# Mutating a minibinder against a Ni,Fe-hydrogenase maturation factor

The target is a Ni,Fe-hydrogenase maturation factor from Chloroflexota, or possibly one domain of it. Its site consists mainly of loops, with hydrophobic side chains lying near charged ones. All structures and binding outcomes here are computed rather than measured.

Target sequence: MDNASEGRVLVLGVGNLLLGDEGVGIHAVRELEGRALPPHVDVVDGGTPGLDLPDLISGYERVMIIDAVDAGAKPGTIFRFTPGDVTPKADAFPLSLHQVEILKVLELATCLGQALPPIVVYGIQPEDLSWRMNLSTALQERLPELVEAILEEL

Starting binder, 70 residues: SEEEEIEEIVEVAKEVMKEEHPDEYDDLEEVIEELRELSSDEFRRYLRLAVEYLKRRGGPKAAEKLRKLL

Predicted structure:
């Protein structure tokens, strides 16, 4: 039952647009903003939210985070996981500095008693993290697939 | 002025990059010029992200120079 007044969903792009593929979450949000979306879906360019992340996601029924994820895979590989999947036991997702910050902020909020909505992460393996505002060819070619995967889950 | 303040930030960021990461200097300069094509608010927003990144990568000297701008 998809009532327009129920189940607010956040699609949050995170990353740094200035550092090549680190900006893929922002590029994905920009693509999604050009699409027809259900009225209960908010699409937000979160930049690098840091400690603001728990507040940004508060009040949503579920949250989809789009981010570059360094899992040691082939560039352009798309991942779908939850924060719980990136525990020490989930060694298929090696840590990147960006991912550690998000996980630590979410863990801190939970320890302080804040109830967090369910979160899924759509990640993509980066290739080029140099100073540039556009994506590497590898990620540019996969961006439509990433966007469609997100749209199918809305 | 706000415009003079922003240009000072740009110049210090370029100086820090040239001193500490010279092989990345031309790339940073190009990104900054692309940022100028955005709205003033977006330019300031992304410029601050660049400065924060440089502060985290830089040595004590770079962090000190950049801290005074923010």
């Amino acid at each position: 039952m998809d009532n327009a007044s129920e189940g607010r969903v956040l699609v949050l792009g995170v990353g740094n647009l200035l550092l090549g593929d680190e900006g893929v979450g922002i590029h994905a949000v920009r693509e999604l903003e050009g699409r027809a979306l259900p009225p209960h879906v908010d699409v937000v360019d979160g930049g690098t939210p840091g400690l603001d992340l728990p507040d940004l996601i508060s009040g949503y029924e579920r949250v989809m985070i789009i981010d570059a994820v360094d899992a040691g895979a082939k560039p352009g590989t798309i991942f779908r996981f939850t924060p719980g999947d990136v525990t020490p036991k989930a060694d298929a997702f090696p840590l990147s500095l960006h991912q550690v910050e998000i996980l630590k902020v979410l863990e801190l909020a939970t320890c302080l008693g804040q109830a967090l909505p369910p979160i899924v992460v759509y990640g993509i393996q980066p290739e080029d993290l140099s100073w540039r505002m556009n994506l590497s060819t590898a990620l540019q070619e996969r961006l439509p697939e990433l966007v469609e995967a997100i749209l199918e889950e809305l | 002025s706000e415009e003079e303040e922003i240009e000072e930030i740009v110049e210090v960021a370029k100086e820090v990059m040239k001193e500490e990461h010279p092989d990345e200097y031309d790339d940073l300069e190009e990104v900054i010029e692309e940022l100028r094509e955005l709205s003033s608010d977006e330019f300031r927003r992304y410029l601050r992200l660049a400065v924060e990144y440089l502060k985290r990568r830089g040595g004590p000297k770079a962090a000190e120079k950049l801290r005074k701008l923010l």

At the start, binder residues M17, E24, D27, L28, V31, A50, Y53 and L54, drawn from three helices, gather around target W131. Target L17, L18, L19 and M133 offer further nonpolar surface, and target R30, D45 and E101 make polar contacts. Mutations always refer to the binder, and each trial is compared with its parent, the best design so far.

## Trial 1: D27L

D27L makes predicted binding much weaker. The aspartate in helix 2 lies against target W131, and leucine might seem a natural partner for that ring, yet the variant has no reliable placement. The contacts do not explain why.

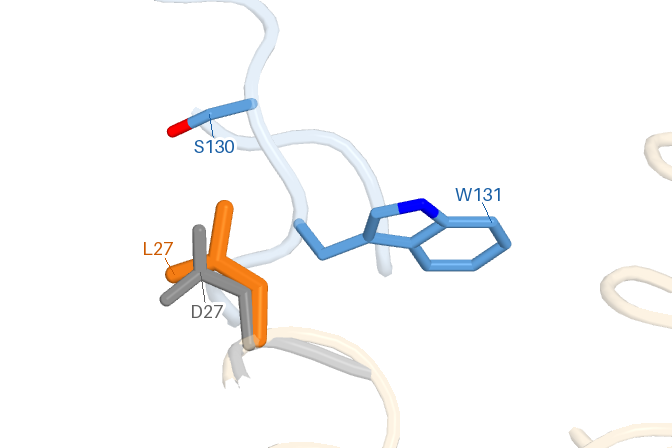
D27L near target S130 and W131, overlaid on the parent's pose, with the old side chain gray, the new one orange and target residues blue. Each close-up shows one of several predicted models, with close polar atoms joined by dashes; a bond that most other predictions lack is treated as absent in the text.

## Trial 2: L28F

L28F outperforms the parent in silico by a wide margin. Both side chains rest on target W131 from helix 2, but phenylalanine's flat ring probably fits the indole better. Binder D27 largely withdraws from the tryptophan. This variant becomes the parent.

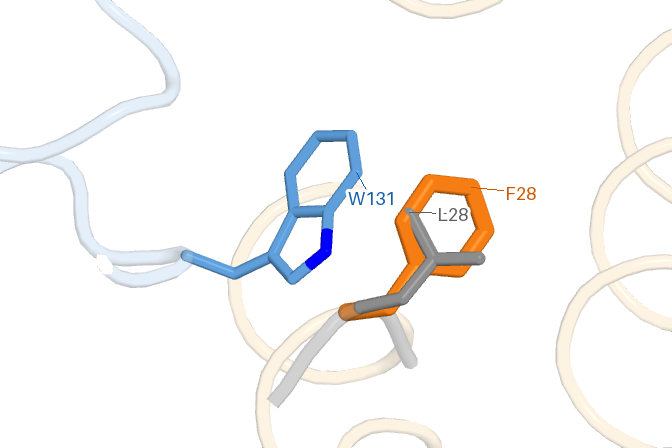
L28F beside target W131.

## Trial 3: L35M, L38F, Y53F

With L35M, L38F and Y53F, predicted binding is about the same. Methionine keeps leucine's contacts with target L18 and M133, while loop residue 38 goes from grazing M133 to resting on it. In helix 3, F53 still meets target L19 and W131, suggesting that the tyrosine hydroxyl is dispensable. The parent stays.

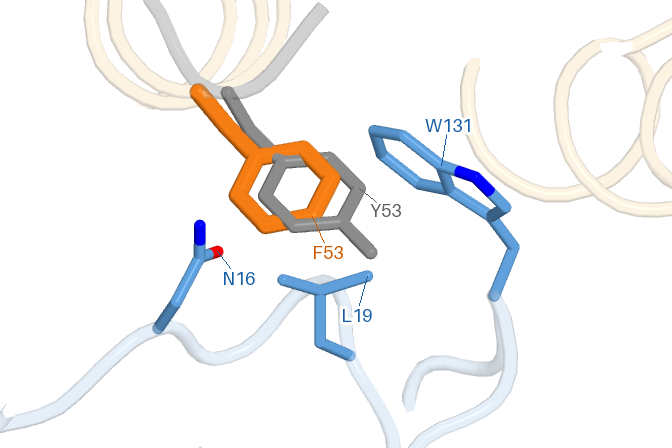
Y53F with target N16, L19 and W131.

## Trial 4: F28G, A50P, Y53Q

F28G, A50P and Y53Q together underperform badly in silico. All three positions touch target W131 in the parent, and no dependable complex emerges for the variant. Losing aromatic surface and placing proline within helix 3 are both plausible causes.

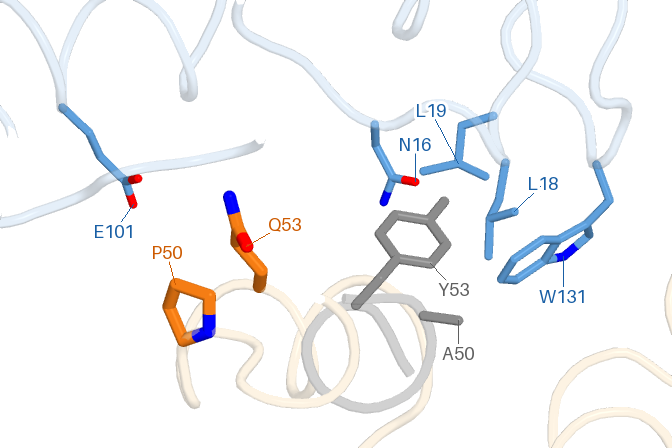
Y53Q and A50P on the parent's pose, with target N16, L18, L19, E101 and W131.

## Trial 5: Y53E

Y53E leaves predicted binding essentially unchanged. Glutamate still lies against target L19 and W131, presumably through its methylene groups, and binder R57 now reaches W131, which may compensate for the missing ring. The mutation is not kept.

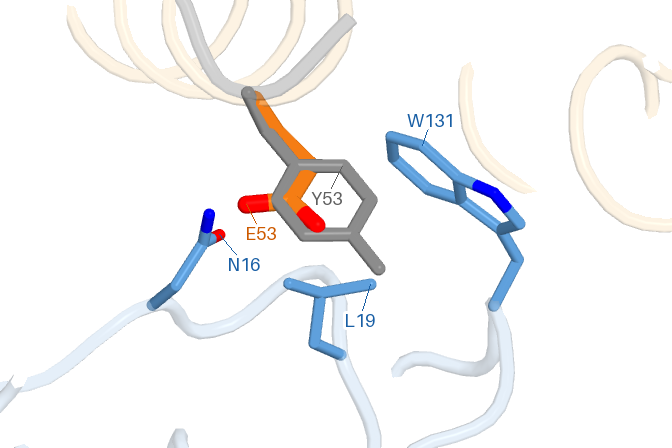
Y53E with target N16, L19 and W131.

## Trial 6: F28V, L54R

The F28V, L54R variant is predicted to bind far more weakly. Both original residues contact target W131, and the variant's position is uncertain. Valine shortens one hydrophobic side chain and arginine puts a charge in place of the other, so either could spoil the tryptophan's surroundings.

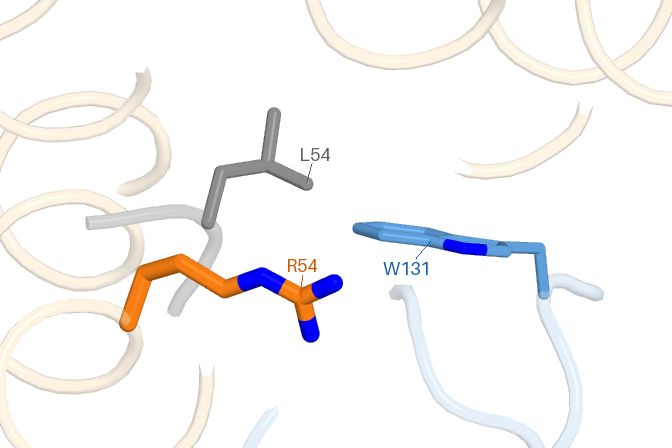
L54R on the parent's pose, beside target W131.

## Trial 7: M17W, V31E

Predicted binding is much weaker with M17W and V31E. In the parent, M17 touches target W131 from helix 1, and V31 sits among target L18, W131, R132 and M133. The variant finds no convincing arrangement. Burying a carboxylate there is probably costly, though the bulky tryptophan may also interfere.

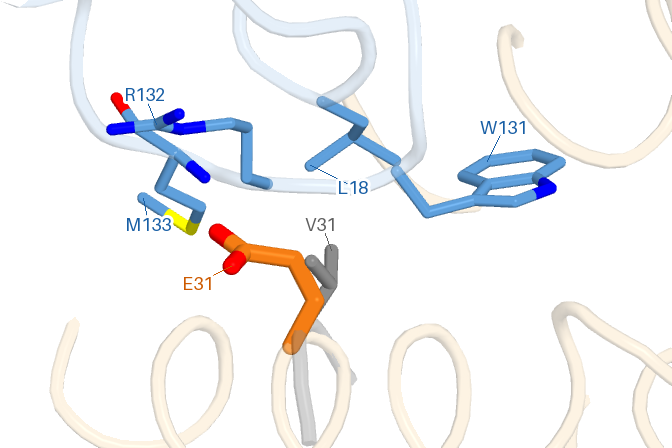
V31E on the parent's pose, with target L18, W131, R132 and M133.

## Trial 8: F28W, L35W

F28W with L35W strongly underperforms in silico. Larger rings replace the side chains facing target W131 and the L18–M133 patch, and the complex cannot be modelled with confidence. Crowding at one or both positions is a likely reason.

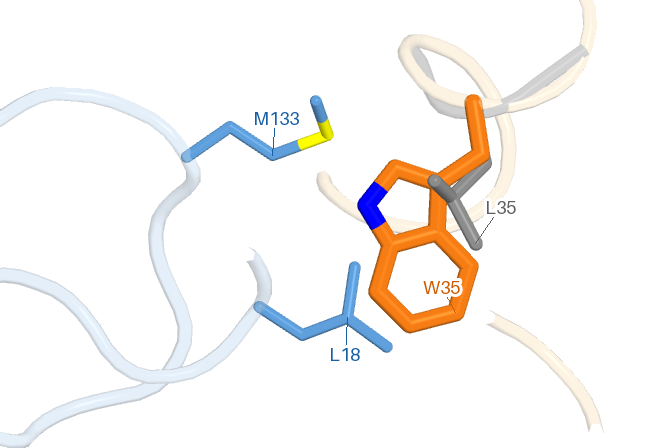
L35W on the parent's pose, with target L18 and M133.

## Trial 9: D27S, L35P, Y53V

D27S, L35P and Y53V give far weaker predicted binding. The parent's D27 only brushes target W131, whereas L35 covers target L18 and M133, and Y53 covers L19 and W131. No trustworthy placement remains. Proline may distort helix 2 and valine may lack reach, but their effects cannot be separated.

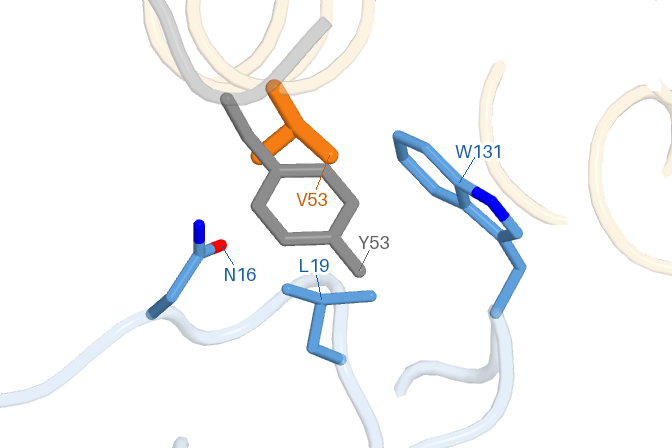
Y53V with target N16, L19 and W131.

## Trial 10: R56H

R56H performs about as well as the parent in silico. Arginine in helix 3 forms a salt bridge with target E101, while histidine makes no lasting target contact. The bridge therefore seems to add little, and the parent is retained.

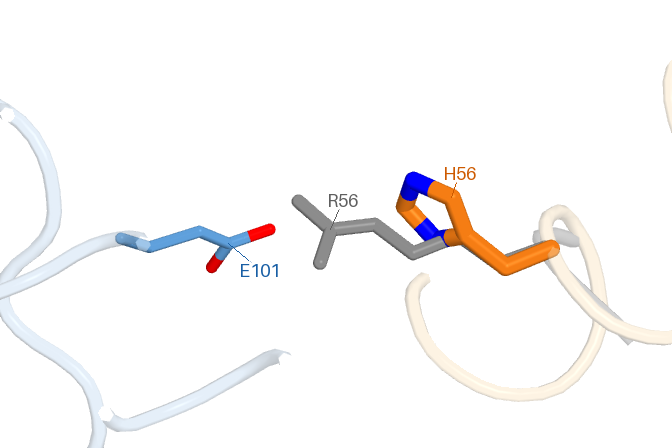
R56H near target E101.

## Trial 11: E2D, M17V, H21F

Carrying E2D, M17V and H21F, the binder is predicted to bind more tightly. Valine gives up methionine's contact with target W131, and positions 2 and 21 have no persistent target contact before or after. Binder L38 settles onto target M133, hinting at an indirect adjustment that no single mutation can be credited with. All three pass into the new parent.

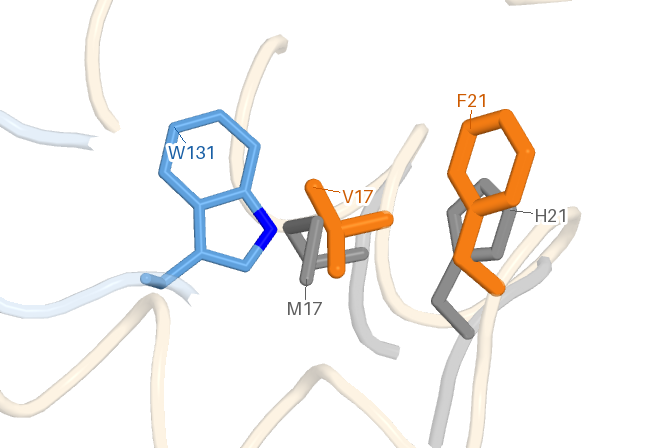
M17V and H21F, with target W131.

## Trial 12: E24D

Predicted binding is weaker after E24D. Glutamate in helix 2 both touches target W131 and hydrogen-bonds to it. Aspartate keeps the touch but loses the bond, probably because it is one methylene shorter. Binder L38 also leaves target M133.

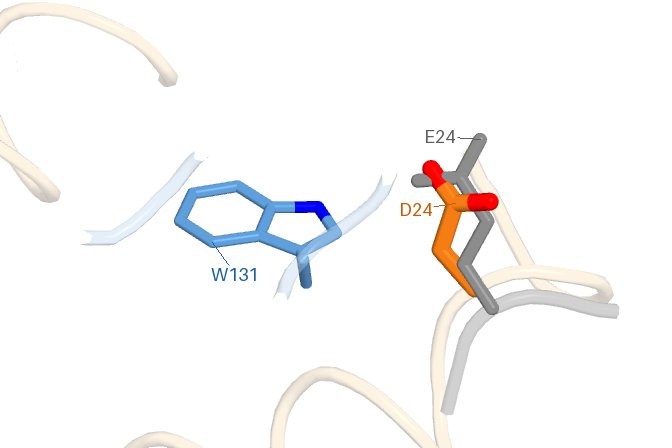
E24D beside target W131.

## Trial 13: E20L, L49I

E20L with L49I outperforms the parent in silico. Leucine 49 in helix 3 only skims target G15, N16, G47 and T48, while isoleucine seats against N16 and G47. Its branching may suit this glycine-rich surface, although binder Y46 loses contact with target L18. Position 20 makes no stable target contact in either form but could act through the fold. Both mutations are carried forward.

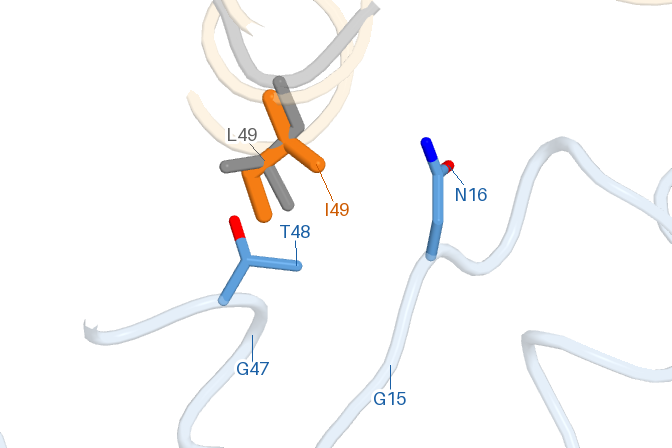
L49I with target G15, N16, G47 and T48.

## Trial 14: Y53E, R56K

Y53E combined with R56K is predicted to bind more weakly. Glutamate preserves the contacts with target L19 and W131, and lysine forms a salt bridge with target E101 that this parent's arginine lacks. Binder L35, however, loses target M133. The added bridge appears not to offset the other changes.

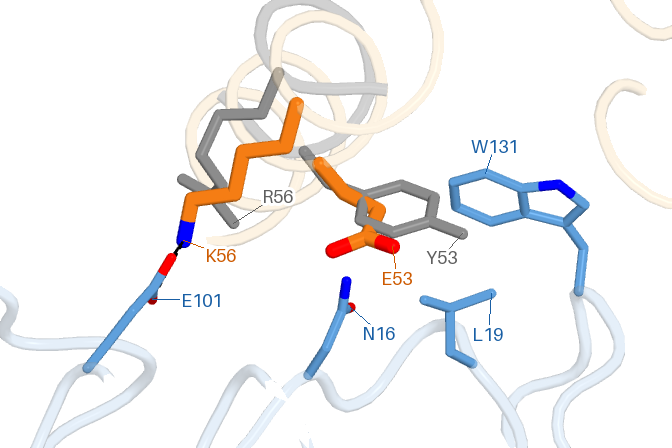
Y53E and R56K with target N16, L19, E101 and W131.

## Trial 15: E24I, I49H

E24I and I49H underperform severely in silico. Isoleucine cannot reproduce glutamate's hydrogen bond to target W131, and histidine may fit poorly where I49 meets target N16 and G47. With no reliable complex to inspect, either remains a possible cause.

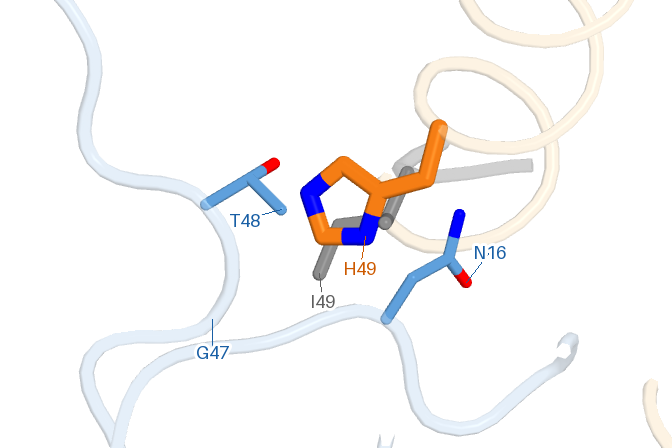
I49H on the parent's pose, with target N16, G47 and T48.

## Trial 16: D27V, V31Y, R45S

With D27V, V31Y and R45S, predicted binding is far weaker, and the binder shifts to another surface. V27 and Y31 touch target C111, Y31 hydrogen-bonds to target E107, and S45 to target K104. Tyrosine may be too large for valine's place by target W131. Serine also forfeits binder R45's salt bridge and backbone hydrogen bond with target D45.

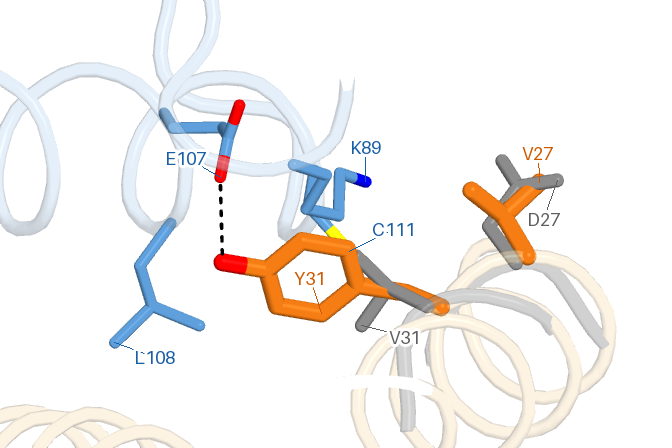
V31Y and D27V with target K89, E107, L108 and C111, the parent overlaid on the variant's pose.

## Trial 17: E33R, Y53E

The E33R, Y53E variant is predicted to bind much more weakly. Position 33 in helix 2 has no regular target contact with either charge, and E53 still meets target L19 and W131. Binder I49 loses target G47, while binder D27 and Y46 regain target W131 and L18, respectively. These shifts hardly explain so large a decline. Y53E alone was neutral in an earlier parent, so its effect may depend on context.

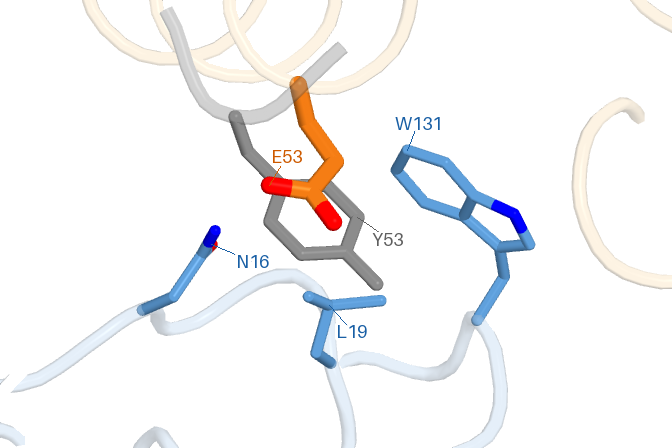
Y53E with target N16, L19 and W131.

## The final design

The best design comes from trial 13 and carries E2D, M17V, E20L, H21F, L28F and L49I. It far outperforms the start in silico, with a confidently modelled interface.

Final sequence: SDEEEIEEIVEVAKEVVKELFPDEYDDFEEVIEELRELSSDEFRRYLRIAVEYLKRRGGPKAAEKLRKLL

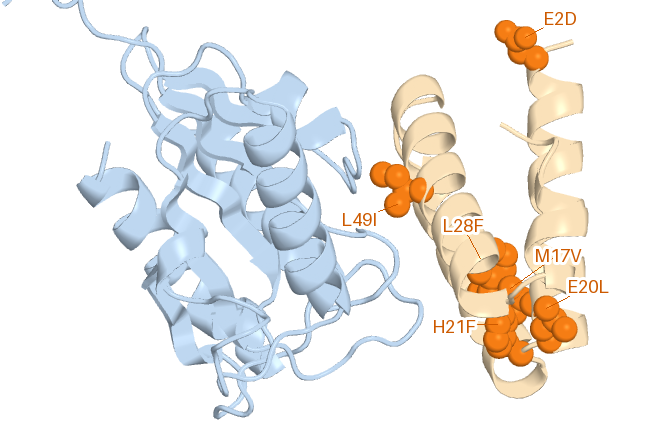
The final complex, with the target pale blue, the binder pale orange and side chains that differ from the start as orange spheres.

## What the target wants

The predictions favor a close enclosure for target W131, built from binder E24, F28, V31, Y53 and L54. Phenylalanine at 28 is the clearest individual gain, and position 24 prefers glutamate's hydrogen-bonding reach. Position 31 appears to need a small nonpolar side chain and 54 a larger one, while an aromatic is the safer choice at 53.

Around this center, the models favor medium-sized hydrophobic residues: binder L35 on target L18 and M133, L38 on M133, and I49 on N16 and G47. Binder R45 and Y46 supply polar contacts to target D45, with Y46 also covering L17, and binder E42 pairs with target R30. A salt bridge to target E101 seems optional.

The predictions disfavor leucine at binder position 27 and aspartate at 24. Helical prolines, charges at 31 or 54, and oversized rings at 28, 31 or 35 also look best avoided, though these were tested only alongside other mutations.